A methionine on a beta strand sits at the heart of this site on the superoxide reductase-like domain of desulfoferrodoxin from Eubacteriales. The binder is a nanobody, and each chain is numbered sequentially. All structures and changes in binding are predicted, not measured.

Target: MKRVKFYVCPDCGNILTATGGGELHCCGRKLEPLEARPADEDHAMTVQEIEEDWYITFPHPMRKEHFIRFAAYAATDRVLLVRLYPEQGSELRIPQLRGGGKLYLCCSRDGLFEIKL

Starting nanobody: QVQLVESGGGSVQAGGSLRLSCAASGNISSRMTMGWFRQAPGKEREGVAALNILFGKTYYADSVKGRFTVSLDNAKNTVYLQMNSLKPEDTALYYCAAIYYARLSGSIGEELYSYWGQGTQVTVSA

Here is the predicted structure of the unmutated complex.
């Protein structure tokens, strides 16, 4: 499968995923895919196994002006998109998927970050 | 973005010891995992050891367990690999690597690491 792409509309906050290379538009503008960067100090993550799940925590704030907008767990045959909201806990729990994959966090200010699971 | 520089490589006779150092350009974060890797001539690069800083857990390849020790000196911003009872098969280019996440399952798989040093050579003569 080709690499999954992620988009966020700057006008309405719509979160889009795509598996193909076509142009995407939202709110009358062409969107550019987010470029994933390796997790850095401000977007670090802690990964634990709990039962059949990954339990993910992160030190990043979850405030209205600066929060993690979404997480995505992209595996071989599926993508789990988890929306996150301001003032919730800095955590999420996702099922372990066969073959591993990539976990993405999208910061409302700094863009898309990734780790391999 | 951290930069890593290895040092301490050299030549030693079998049975000897060496300590490799990996200096980081920024403060080493408690949420980093640091790893040591090696590549012998004509072989694929393999994981040797890893340190999960947040939980203080260490992981070792079976081939080095009991002989090698990974440690952190926060005051010097440096990760070490103490290599004892060296064997000719330990001859390789040794790399330091890092990722900005703490993983309890602990992995020495190179595909998990995002930041890499340039390597330091270790040669063990028979």
């Amino acid at each position: 499968m080709k690499r999954v792409k992620f988009y966020v509309c700057p006008d309405c906050g719509n979160i889009l995923t795509a598996t193909g290379g076509g142009e995407l538009h939202c709110c009358g503008r062409k969107l550019e895919p987010l470029e994933a960067r390796p997790a850095d100090e401000d977007h670090a993550m802690t990964v634990q196994e709990i039962e059949e799940d990954w339990y993910i925590t992160f030190p990043h704030p979850m405030r209205k002006e600066h929060f993690i907008r979404f997480a995505a767990y992209a595996a071989t045959d599926r993508v789990l998109l988890v929306r996150l909201y301001p003032e919730q806990g800095s955590e999420l729990r996702i099922p372990q998927l066969r073959g591993g994959g990539k976990l993405y966090l999208c910061c409302s200010r700094d863009g898309l970050f990734e780790i391999k699971l | 973005q951290v930069q890593l520089v290895e040092s301490g490589g050299g030549s030693v006779q079998a049975g000897g010891s060496l300590r490799l150092s990996c200096a980081a350009s920024g403060n080493i974060s408690s949420r980093m995992t640091m790893g040591w890797f090696r590549q012998a001539p004509g072989k694929e690069r393999e994981g040797v050891a890893a340190l999960n800083i947040l939980f203080g857990k260490t992981y070792y390849a079976d081939s080095v367990k009991g002989r090698f020790t990974v440690s952190l000196d926060n005051a010097k911003n440096t990760v070490y690999l103490q290599m004892n009872s060296l064997k000719p098969e330990d001859t390789a280019l040794y790399y330091c690597a890092a990722i900005y996440y703490a993983r309890l399952s602990g992995s020495i798989g190179e595909e998990l690491y995002s930041y890499w040093g340039q390597g330091t050579q270790v040669t063990v003569s028979a």

At the outset, the binder's CDR3 loop pairs backbone to backbone with target Met45 and Val47, while CDR1 and CDR2 touch neighbouring residues.

## Position 104

If I introduce glutamate in place of Leu104, does predicted binding go down? No, it goes up. This CDR3 residue keeps its backbone hydrogen bond to target Val47 and now meets target Gln48, plausibly a better neighbour for a polar side chain. Binder Arg31 also gains a hydrogen bond to target Thr46. This mutant becomes the working design.

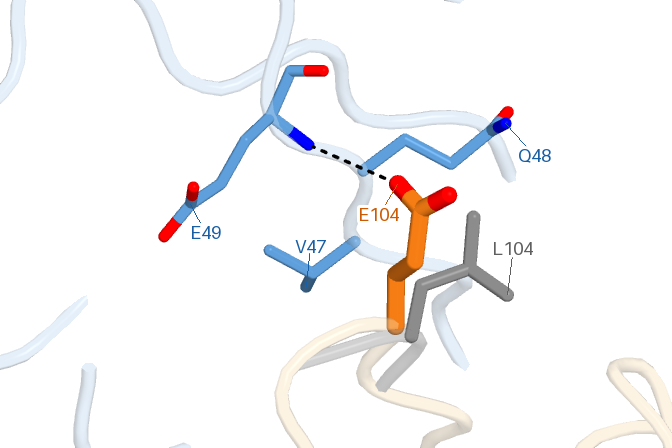
Glutamate (orange) replaces Leu104 (gray) beside target Val47, Gln48 and Glu49 (blue). These views use one predicted model apiece and draw its polar contacts as dashes; the text follows the consensus of the predictions, so the two can differ.

## Positions 55, 105 and 111

Is it true that leucine in place of Phe55, histidine in place of Ser105 and asparagine in place of Glu111 would leave binding unaffected? No, predicted binding drops, and the mutant is discarded. Phe55 lay against target Thr46 and Gln48, and Glu111's backbone bonded to target Lys116. The mutant cannot be placed reliably, so the cause stays open.

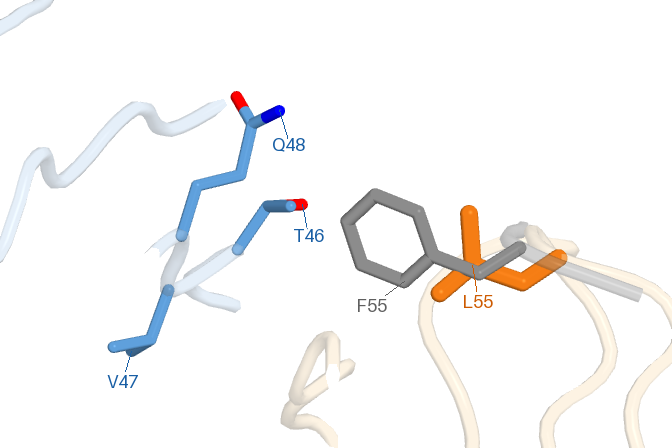
Leucine replaces Phe55 near target Thr46, Val47 and Gln48.

## Position 52

Where does serine in place of Asn52 belong: stronger binder, weaker binder or no change? Stronger, by prediction, and it is kept. Neither residue at this CDR2 position steadily touches the target, so contacts do not explain the gain.

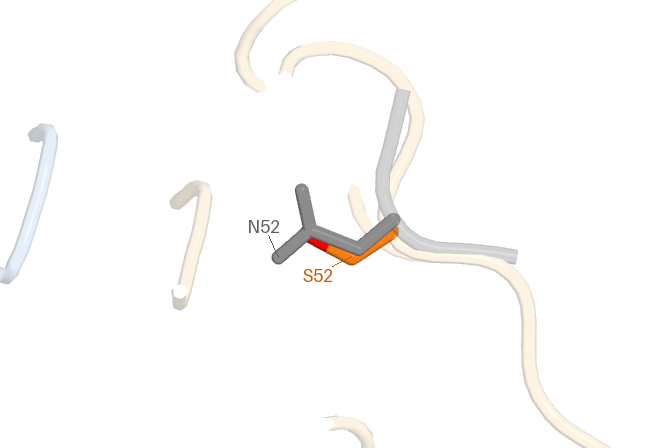
Serine replaces Asn52, with no target residue close enough to draw.

## Positions 100 and 101

If I put arginine in place of both Tyr100 and Tyr101, does predicted binding fall? Yes, sharply, and the tyrosines stay. Tyr100 covers target Ala39, Asp40, Glu41 and Ala44, while Tyr101 rests on target Met45, Val47 and Ile115. No dependable pose emerges, perhaps because flexible, charged side chains substitute poorly for these rings.

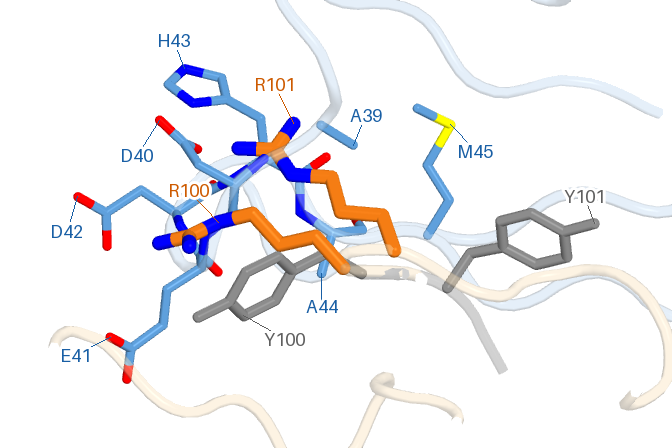
Arginines replace Tyr100 and Tyr101, overlaid on the earlier pose along target Ala39 to Met45.

## Positions 54, 55 and 104

Would phenylalanine in place of Leu54, isoleucine in place of Phe55 and tyrosine in place of Glu104 leave binding unaffected? No, modelled binding drops steeply, and none is kept. Tyr104 reaches target Thr46 and Gln48, but both CDR2 residues now only graze Thr46, and position 55 loses Gln48. Looser CDR2 packing may contribute.

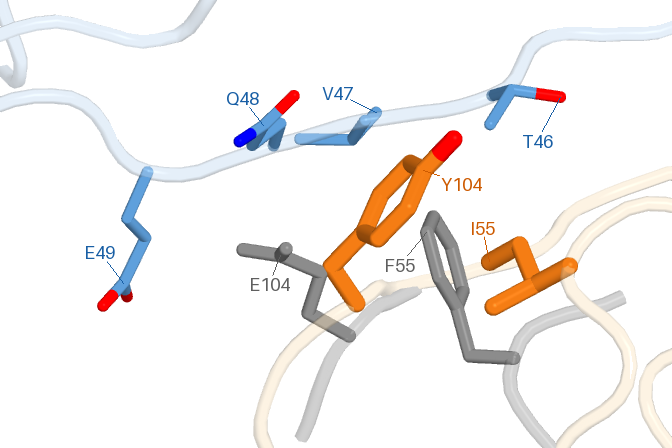
Tyrosine replaces Glu104 and isoleucine replaces Phe55 beside target Thr46 to Glu49.

## Positions 104, 111 and 114

Is a mutant with leucine in place of Glu104, glycine in place of Glu111 and threonine in place of Ser114 stronger, weaker or unchanged? It is predicted weaker and is set aside. Position 104 loses target Gln48, and position 111 its bond to target Lys116, while Thr114 still meets target Pro38. Binder Tyr100, Tyr101 and Tyr115 each lose a hydrogen bond, suggesting that CDR3 loosens broadly.

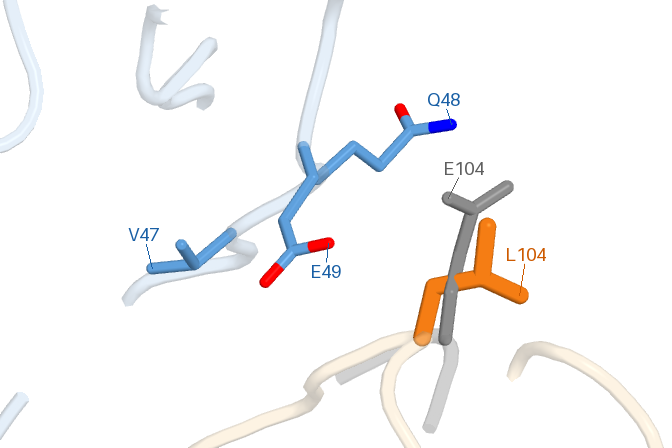
Leucine replaces Glu104 near target Val47, Gln48 and Glu49.

## Position 102

If I introduce isoleucine in place of Ala102, does computed binding go down? Yes, it drops, so alanine stays. The backbone bonds to target Met45 and Val47 survive, which suggests that the branched side chain fits awkwardly so near the strand.

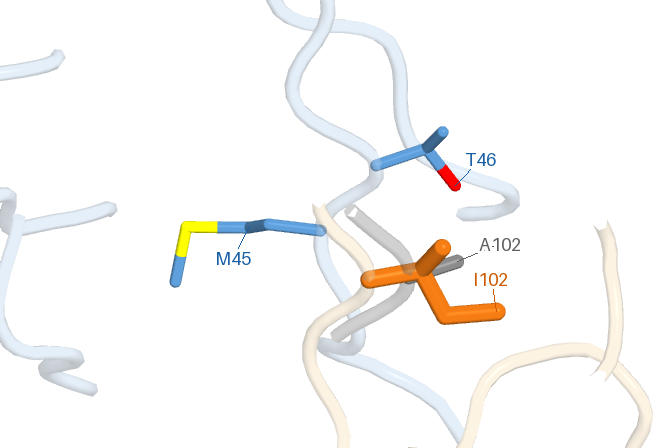
Isoleucine replaces Ala102 beside target Met45 and Thr46.

## Positions 105, 106 and 114

Is it true that arginine in place of Ser105, proline in place of Gly106 and aspartate in place of Ser114 would make no difference? No, predicted binding rises, and all three join the working design. Arg105 forms a salt bridge with target Glu49, where serine had no steady partner. Asp114 stays against target Pro38 and adds a salt bridge to target Lys116. Position 106 still has no lasting contact. The charge pairs probably help, though neither is tested alone.

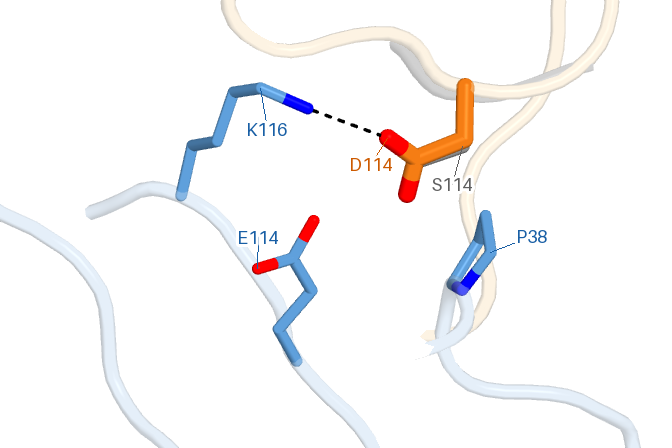
Aspartate replaces binder Ser114 near target Pro38, Glu114 and Lys116.

## Position 54

How does phenylalanine in place of Leu54 sort on its own: stronger, weaker or no change? Essentially no change is predicted, so leucine stays. The ring presses on target Thr46, which leucine only brushed, but losses elsewhere, including binder Glu104's hydrogen bond to target Gln48, may offset this.

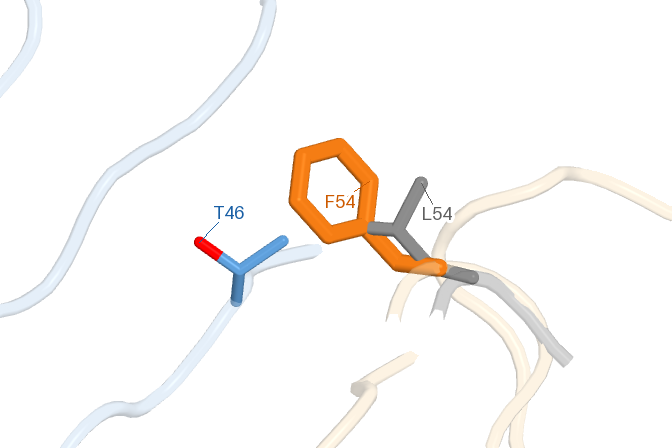
Phenylalanine replaces Leu54 beside target Thr46.

## Position 102 again

If I put tryptophan in place of Ala102, does predicted binding decline? Yes, greatly, and the mutation is dropped. Alanine bonds through its backbone to target Met45 and Val47, whereas the mutant finds no reliable placement. As with isoleucine, crowding is the likely reason.

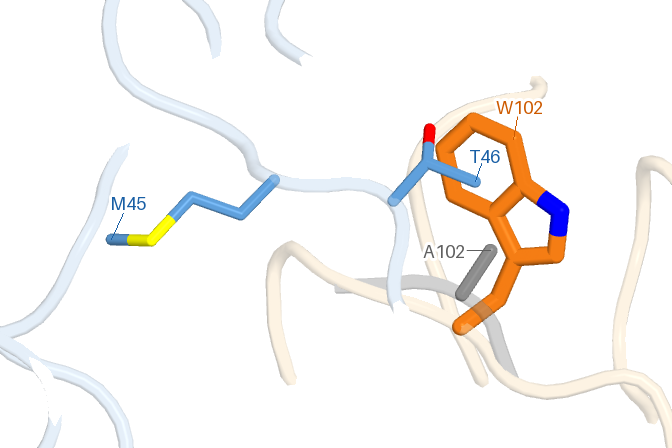
Tryptophan replaces Ala102 beside target Met45 and Thr46.

## Positions 55, 100 and 101

Would tyrosine in place of Phe55, arginine in place of Tyr100 and isoleucine in place of Tyr101 leave binding intact? No, a large drop is predicted, and the working design stands. The original rings all lie against the target, and the mutant has no trustworthy pose. Removing both CDR3 tyrosines is again suspect, though the CDR2 mutation may share the blame.

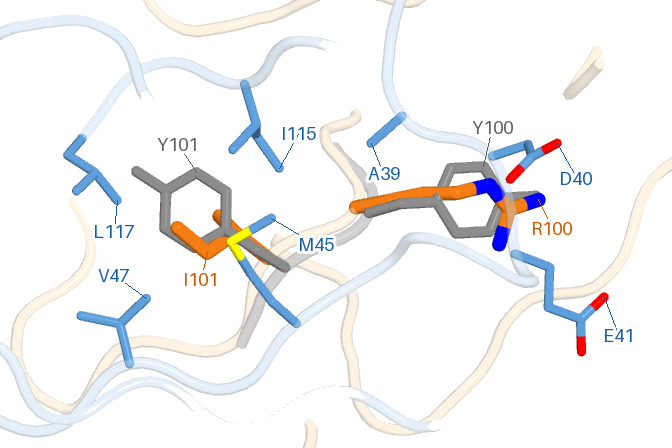
Arginine replaces Tyr100 and isoleucine replaces Tyr101 near target Asp40, Met45, Val47 and Ile115.

## Positions 54, 109 and 112

Which bin fits phenylalanine in place of Leu54, serine in place of Gly109 and isoleucine in place of Leu112: stronger, weaker or unchanged? Stronger, as modelled, and all are kept. Phe54 settles on target Thr46, and binder Arg31 adds contact with target Met45 and Thr46. Since Phe54 alone was neutral, the CDR3 mutations probably matter. Their contacts do not show how: Ile112 meets target Lys116 as leucine did, and position 109 still lacks a steady partner.

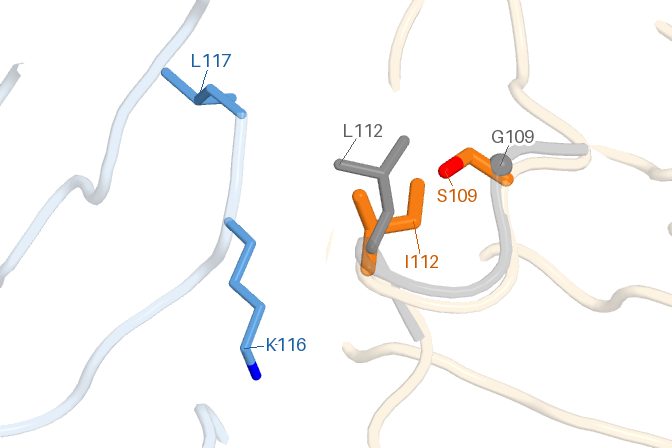
Isoleucine replaces Leu112 and serine replaces Gly109, shown with target Lys116 and Leu117.

## Positions 101 and 102

If I introduce tryptophan in place of Tyr101 and serine in place of Ala102, does expected binding go down? No, it goes up, and both carry forward. Trp101 gives up tyrosine's hydrogen bond to target Lys116 but spans target Met45, Val47, Ile115 and Leu117. Small Ser102 preserves the backbone pairing. The broader ring may suit this hydrophobic patch, though the mutations' effects cannot be separated.

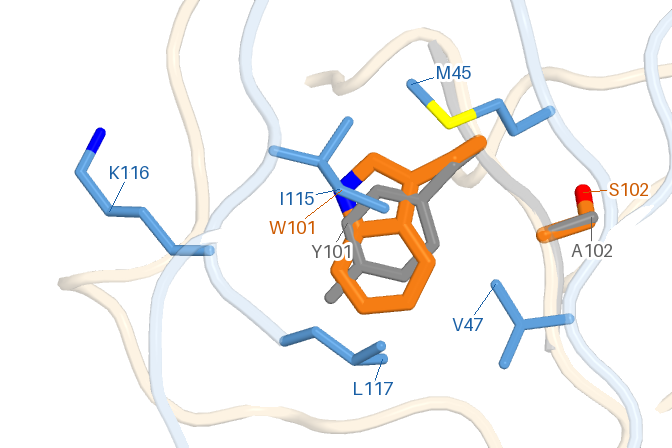
Tryptophan replaces Tyr101 and serine replaces Ala102 near target Met45, Val47, Ile115 and Leu117.

## Positions 31, 100 and 104

Is binding indifferent to leucine in place of Arg31, tryptophan in place of Tyr100 and arginine in place of Glu104? No, it is predicted to fall heavily, and none is adopted. Arg31 in CDR1 touched target Ala44, Met45, Thr46 and Pro59, and Tyr100 covered the adjoining loop. Without a credible pose, the damage cannot be apportioned.

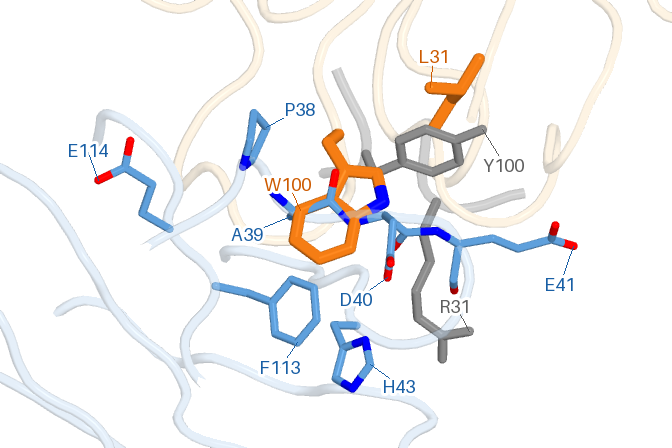
Tryptophan replaces Tyr100 and leucine replaces Arg31, overlaid on the earlier pose near target Pro38 to Glu41.

## Position 104 again

Does arginine in place of Glu104 alone give a stronger binder, a weaker one or no change? A far weaker one is predicted, so glutamate stays. Glu104 only skims target Val47, Gln48 and Glu49, yet the mutant has no reliable pose. Those light contacts do not explain the loss, but this mutation could account for the previous result by itself.

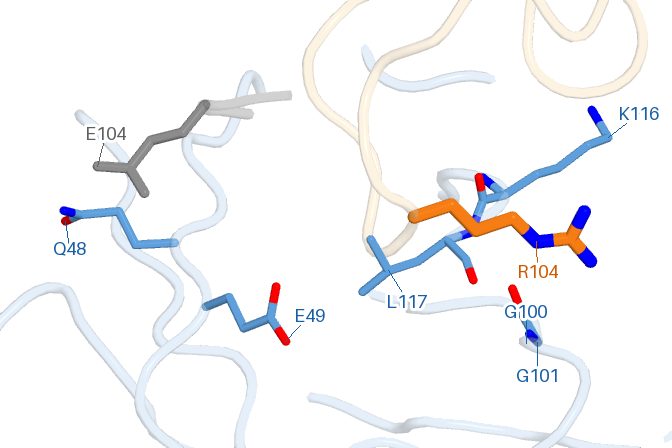
Arginine replaces Glu104, overlaid on the earlier pose near target Gln48 and Glu49.

## What the target favors

The best design is the working design that gained Trp101 and Ser102. It has a confidently modelled interface and is predicted to bind far better than the start.

Its sequence: QVQLVESGGGSVQAGGSLRLSCAASGNISSRMTMGWFRQAPGKEREGVAALSIFFGKTYYADSVKGRFTVSLDNAKNTVYLQMNSLKPEDTALYYCAAIYWSRERPSISEEIYDYWGQGTQVTVSA

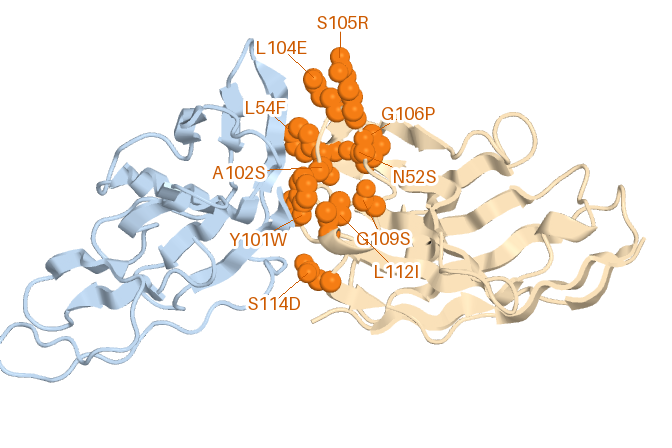
The final complex shows the target in pale blue, the binder in pale orange and mutated side chains as orange spheres.

The predictions favor a CDR3 that pairs with the backbone of target Met45 and Val47 through a small residue, alanine or serine, at binder position 102. Aromatic rings precede it: Tyr100 over the target's loop and tryptophan or tyrosine at 101 on the hydrophobic patch. Around this core, the favored design keeps Arg31 and Phe55 against target Thr46, carries glutamate at 104, and sets Arg105 and Asp114 opposite target Glu49 and Lys116. The predictions disfavor bulk at binder position 102, arginine at 104, and giving up both rings at 100 and 101.